# Designing a minibinder against spore protease YyaC

A tyrosine stands out on one helix of the clostridial spore protease YyaC, with methionine, valine and basic residues around it and a proline-rich loop nearby. An 82-residue minibinder faces this site. All structures and binding outcomes here are computed, and none is an experimental measurement.

Target sequence: MDNSSKTFYYQRDSHIILAEYLTRNIKGNCLVFCIGTDRYIGDCLGPLTGTFLSKMDLNIPVFGTLDNPIHAMNLVKHMYEIRKIYPKHKIIAVDACLGNNDSIGSIQIKKGPIHPGKGVGKRLPPVGDISIVGVVDSSEAGEFLHMHNIRLSLVMKMAEVITRGIYIAFK

Starting binder: MSEEEKRRFLEEVLERLESILKNKFDPEEVEDVITKLLTFIINHYDDEELFEIAAAVNFSDDEKKQKKLIKKLIKRIKKILQ

Predicted structure:
Amino acid sequence: MDNSSKTFYYQRDSHIILAEYLTRNIKGNCLVFCIGTDRYIGDCLGPLTGTFLSKMDLNIPVFGTLDNPIHAMNLVKHMYEIRKIYPKHKIIAVDACLGNNDSIGSIQIKKGPIHPGKGVGKRLPPVGDISIVGVVDSSEAGEFLHMHNIRLSLVMKMAEVITRGIYIAFK
Amino acid sequence: MSEEEKRRFLEEVLERLESILKNKFDPEEVEDVITKLLTFIINHYDDEELFEIAAAVNFSDDEKKQKKLIKKLIKRIKKILQ
């Protein structure tokens, strides 16, 4: 398999594609780091995923939920604290982004970090050894997620796929 | 990172921070060096005081406040390197 993979939330095997990528590329301890808030629907992919995972019987740490969101203002401190506790764990970062119109609803998984901070115009440390990024709308409508009208049903379905993929990989 | 590599990284950061204060203040250089320092602290060098000062620079938009914090950062790094 390549360094990256792409699937769409509406494909029957989307969660399996994610699960197989994860099991192939993570061989030891890991944790899930979900970025975003529920202040804007397009930005809640991460915390929805984290909330769903927190309700599952998984033996891996999960950070970033609707109740305890990780966002640009607290991300650096959370990363510092998490690395003190889990210095060797692989980090699976989950976030939403904008992309090409034909990529809306895609879930992209790759080796390498997410580069957060675009939404607040700040440069932040990169996050993650594996990144899962959902394209929630087209970048043509605006540069920032808060400028977009995005249906919660789309984000929920994408979060469900990501959650199932992670669950199957590490159950 | 070896202890020698950590020391050399901090020496490089120190030189860049001192240059920022001596020359025309360049916000892009501040962002680059501070982001790299934060990445280093998070992954390789647990020092709470260093972290708190670097994080404060990162979240400030005020040049005067950033300069004051960078002076504190230089002082802390010099103490570590003694």

Each step mutates the binder and compares it with the parent sequence, the best design so far.

## The surface around target Y80

Q: What does N43Y, in binder helix 2, do?

A: It is expected to enhance affinity and enters the parent sequence. The asparagine only grazes target R83. Tyrosine lies against target M79 and R83 and hydrogen-bonds to the backbone of target P126, probably because it offers both a broad ring and a far-reaching hydroxyl.

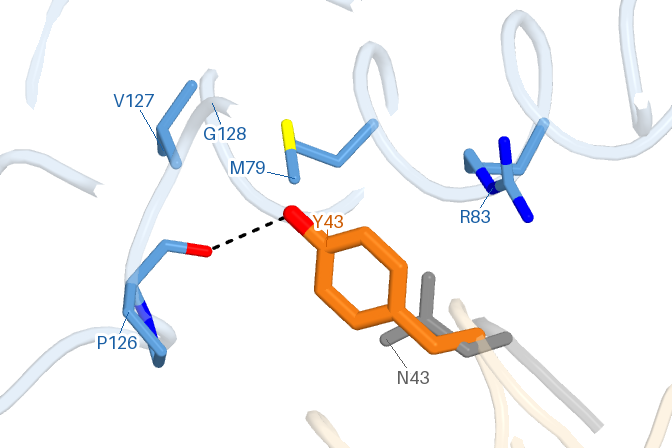
N43Y beside target M79, R83 and P126, with the old side chain gray, the new one orange and target residues blue. In every panel, a dashed line is a polar contact in that particular model; a bond that most other predictions lack is treated as absent in the text.

Q: What about V33T in helix 2 with D46F in the following loop?

A: The score is about level, so the parent sequence stays. Neither side chain at 33 holds a target contact. D46 hydrogen-bonds to target Y80 and rests against Y80 and K84, while F46 keeps only the K84 contact.

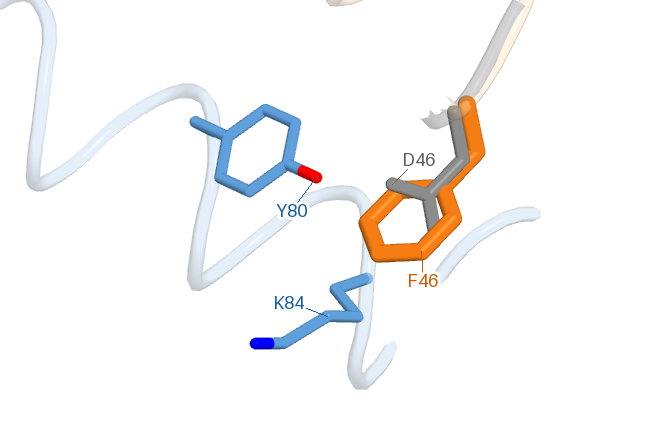
D46F near target Y80 and K84.

Q: How do T35V and I41L, both in helix 2, fare?

A: The pair is superior by the score and is carried forward. T35 hydrogen-bonds to the backbone of target R123 and touches R123, L124 and P125, whereas valine touches only R123. L41 also has less contact with target Y80 than I41 does. These thinner contacts do not explain the gain.

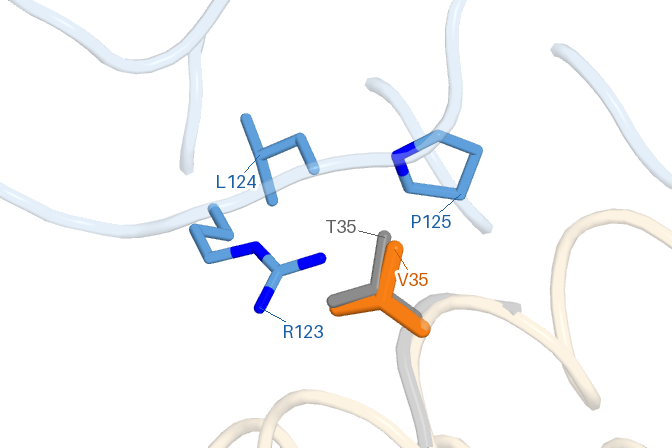
T35V beside target R123, L124 and P125.

Q: What follows from V35A and D46S, with E52A and F59P in helix 3?

A: This variant is predicted to bind far worse and is dropped. A35 still touches target R123, and S46 still hydrogen-bonds to target Y80. However, A52 gives up a salt bridge with target K77, and P59 loses the contact with target M73. Proline may also disturb the helix, though no mutation is isolated.

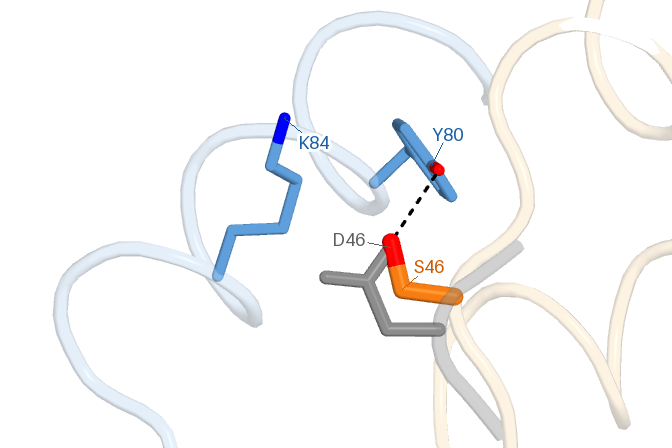
D46S near target Y80 and K84.

Q: Can leucine replace isoleucine, as in I42L in helix 2?

A: I42L is expected to reduce affinity, so I42 stays. Isoleucine nestles among target M79, Y80, R83 and P125. Leucine trades the R83 packing for a hydrogen bond from its own backbone, and binder D46, E48 and E52 each lose a contact. Isoleucine's branching seems to fit this hollow better.

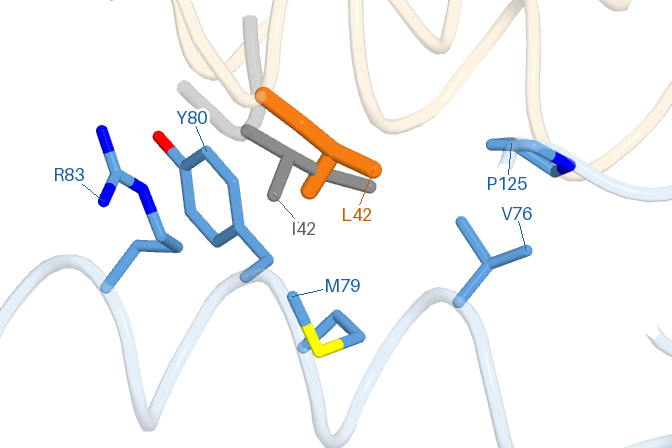
I42L among target V76, M79, Y80, R83 and P125.

Q: What happens with L38E in helix 2 and F51L in helix 3?

A: Predicted affinity is little changed, and neither is kept. Glutamate touches target V76 and P125 as leucine does, presumably through its carbon stem. L51 retains the phenylalanine's contacts with target V76 and Y80 but misses K77.

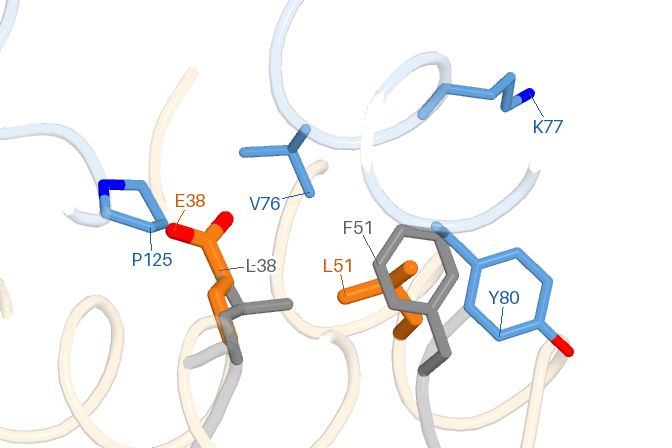
F51L and L38E near target V76, K77, Y80 and P125.

## Along binder helix 2

Q: Do E28K and V33T matter?

A: The score hardly moves, and the parent sequence stands. Neither position holds a target contact before or after, which may be why even a charge reversal is tolerated.

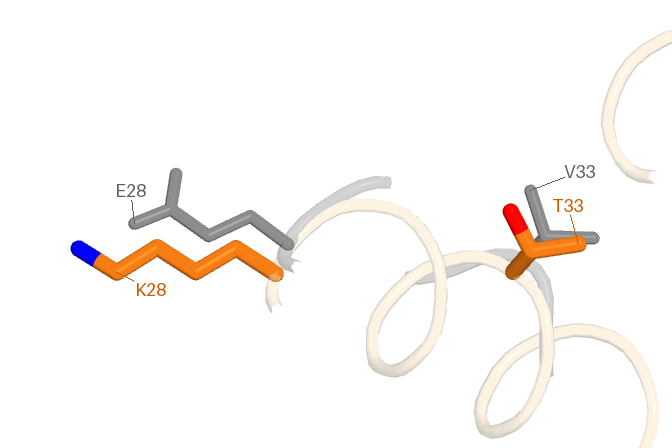
E28K and V33T, with no target residue close enough to draw.

Q: What do V35I and L38A do?

A: Together they are far inferior by the score and are discarded. I35 adds target L124 to the existing R123 contact, but A38 loses target P125 and scarcely reaches V76. Since the variant with glutamate at 38 holds level, side-chain length may matter more there than hydrophobicity.

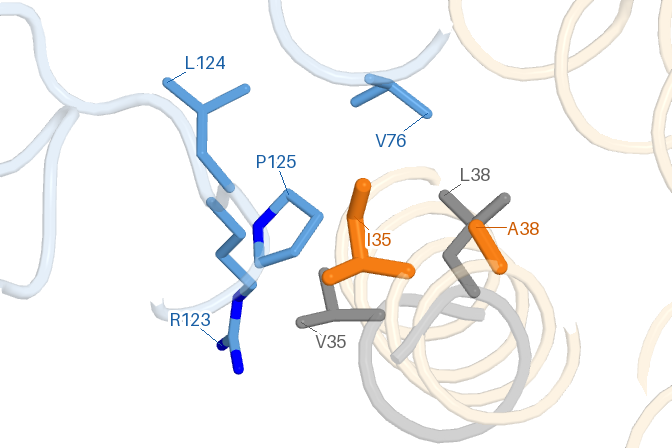
V35I and L38A near target V76, R123, L124 and P125.

Q: How does D32E with Y43V turn out?

A: Predicted affinity falls sharply, so both are rejected. The longer E32 keeps its charge but loses the salt bridge with target R123. V43, apparently too short, loses the tyrosine's contacts with target M79, R83 and P126. Either loss could contribute.

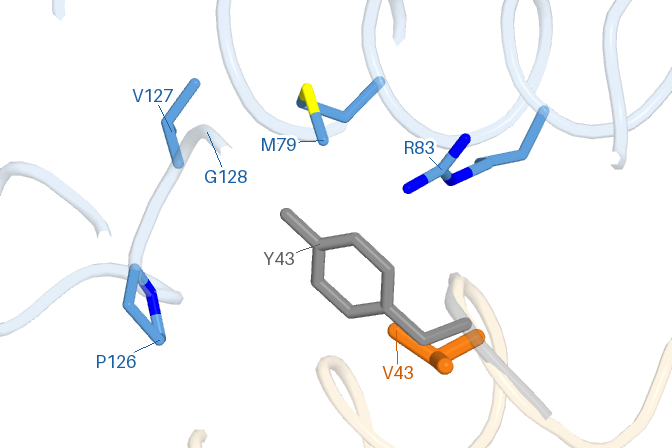
Y43V beside target M79, R83 and P126.

## The connecting loop and its flanking helices

Q: What comes of A55L and F59Q in helix 3?

A: The pair is predicted to bind better and joins the parent sequence. A55 has no lasting target contact, while leucine reaches target V76 and K77, plausibly filling a gap. Q59 replaces ring packing against target M73 with a hydrogen bond to its backbone. The credit cannot be divided.

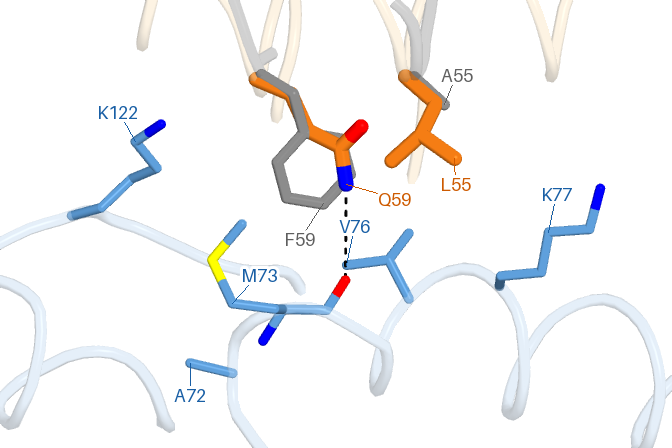
F59Q and A55L near target M73, V76 and K77.

Q: Does D46E in the loop make a difference?

A: Expected affinity is about the same, and the step is not adopted. Glutamate keeps the contact with target K84 but loses the hydrogen bond to target Y80, suggesting that this bond is dispensable.

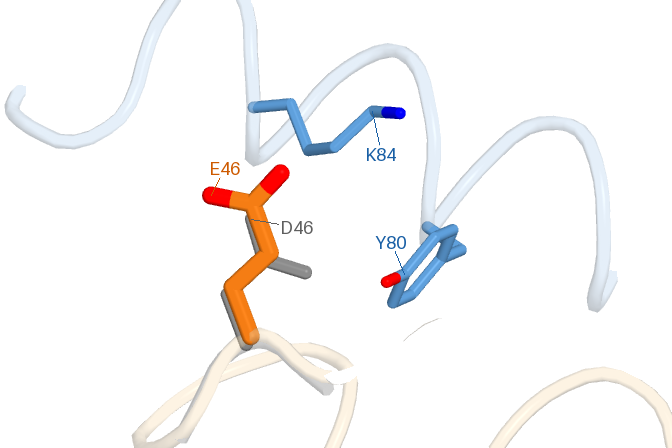
D46E near target Y80 and K84.

Q: What about E48D and N58H in helix 3?

A: They roughly tie with the parent sequence, which stays. Both positions keep their backbone hydrogen bonds, to target Y80 and K122 respectively. D48 adds a side-chain bond to target Y80 and a salt bridge with K84. H58 leans on target K122 and bonds to the R123 backbone. Lost contacts from binder L55 to target K77 and from binder Q59 to target M73 may offset these.

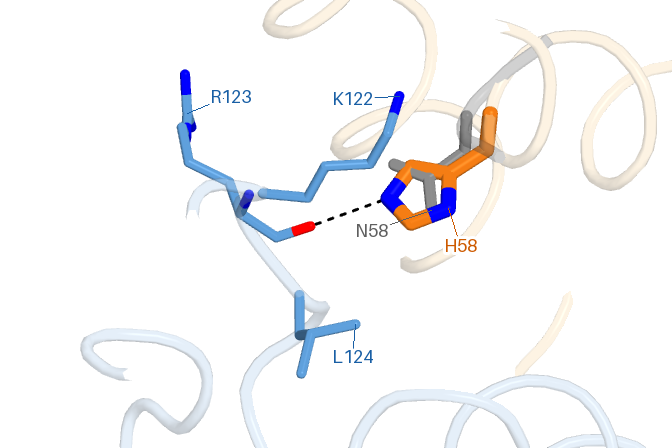
N58H beside target K122, R123 and L124.

Q: What if D46F, E48D and N58H come together with K65E in helix 4?

A: The combination is expected to enhance affinity and becomes the parent sequence. Giving up the aspartate's hydrogen bond, F46 now spreads across target Y80, R83, K84 and P87. D48 and H58 repeat their contacts from the previous step, binder Y43 gains a bond to the target G128 backbone, and position 65 stays out of contact.

Earlier variants containing D46F or the E48D and N58H pair only tie, so the mutations may cooperate. Perhaps D48 supplies the polar bonds while F46 covers the surface.

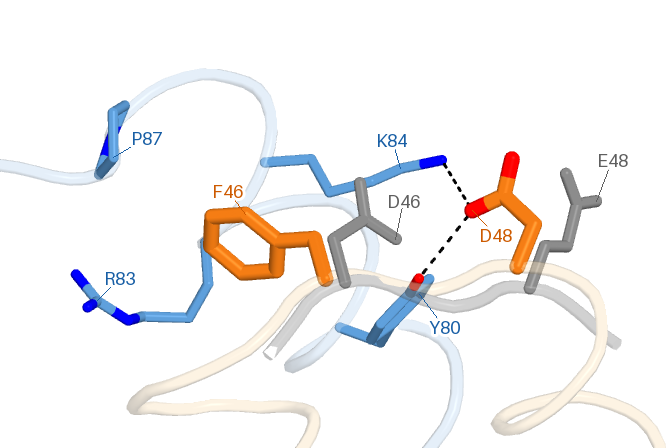
D46F and E48D near target Y80, R83, K84 and P87.

Q: How do D32M, F46Y, D48W and F51D fare?

A: They are far inferior by the score and are dropped. No reliable bound arrangement emerges, so the new contacts are unknown. The mutations remove the acids paired with target R123 and K84, add a hydroxyl at 46, and put a charge where a ring covers target V76, K77 and Y80. Any of these could be costly.

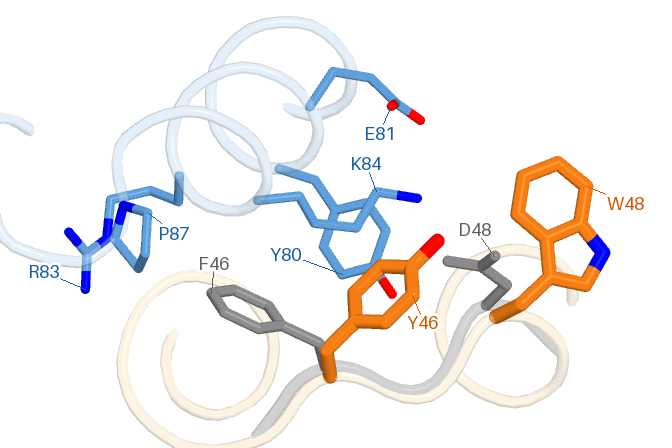
F46Y and D48W, laid onto the earlier design's pose, near target Y80, R83, K84 and P87.

Q: What results from D32N, L41F and Y43L in helix 2, with D47A in the loop?

A: The variant is predicted to bind worse and is not kept. N32 turns the salt bridge with target R123 into a hydrogen bond. L43 only brushes target R83, losing M79, P126 and G128. F41 gains packing on target Y80, and A47 preserves the backbone bond to it, but these apparently do not compensate.

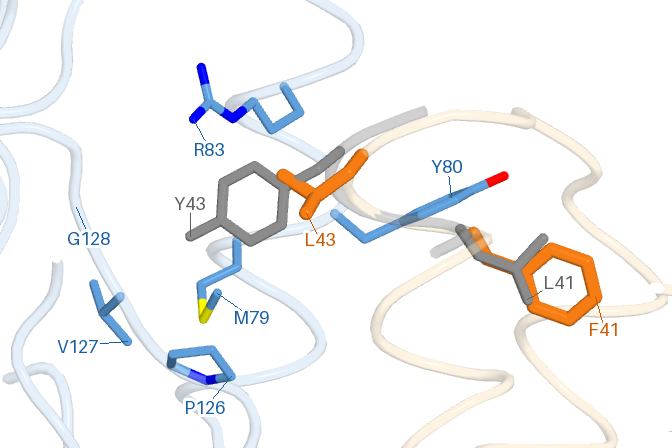
Y43L and L41F near target M79, Y80, R83 and P126.

## The whole interface

The best design comes from step 13 and carries T35V, I41L, N43Y, D46F, E48D, A55L, N58H, F59Q and K65E. It is far superior to the start by the score, with a confidently predicted interface.

Final binder: MSEEEKRRFLEEVLERLESILKNKFDPEEVEDVIVKLLTFLIYHYFDDELFEIALAVHQSDDEKEQKKLIKKLIKRIKKILQ

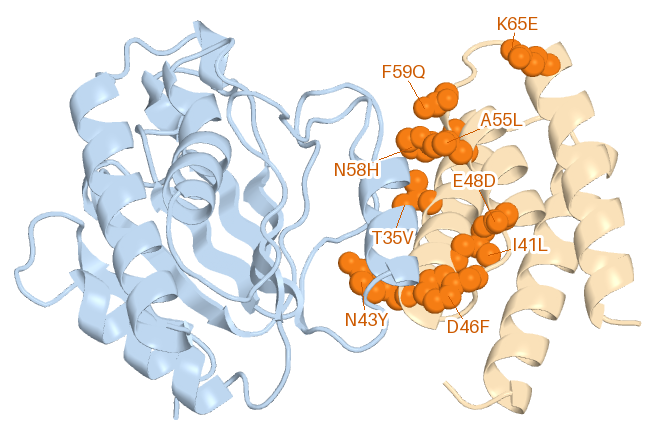
The final complex, with the target pale blue, the binder pale orange and side chains that differ from the start as orange spheres.

The predictions favor a nonpolar core over target V76, M79, Y80 and R83: isoleucine at binder 42, tyrosine at 43, and sizeable side chains at 38, 51 and 55. Phenylalanine at 46 is favored in company with D48, H58 and E65. Around this core, they favor acids facing the target's basic residues, with binder D32, D48, E52 and D61 meeting target R123, K84, K77 and K122, respectively.

The predictions disfavor leucine at 42. On less direct evidence from combined mutations, they also argue against shrinking 38 or 43, replacing D32, placing a charge at 51, or putting proline at 59.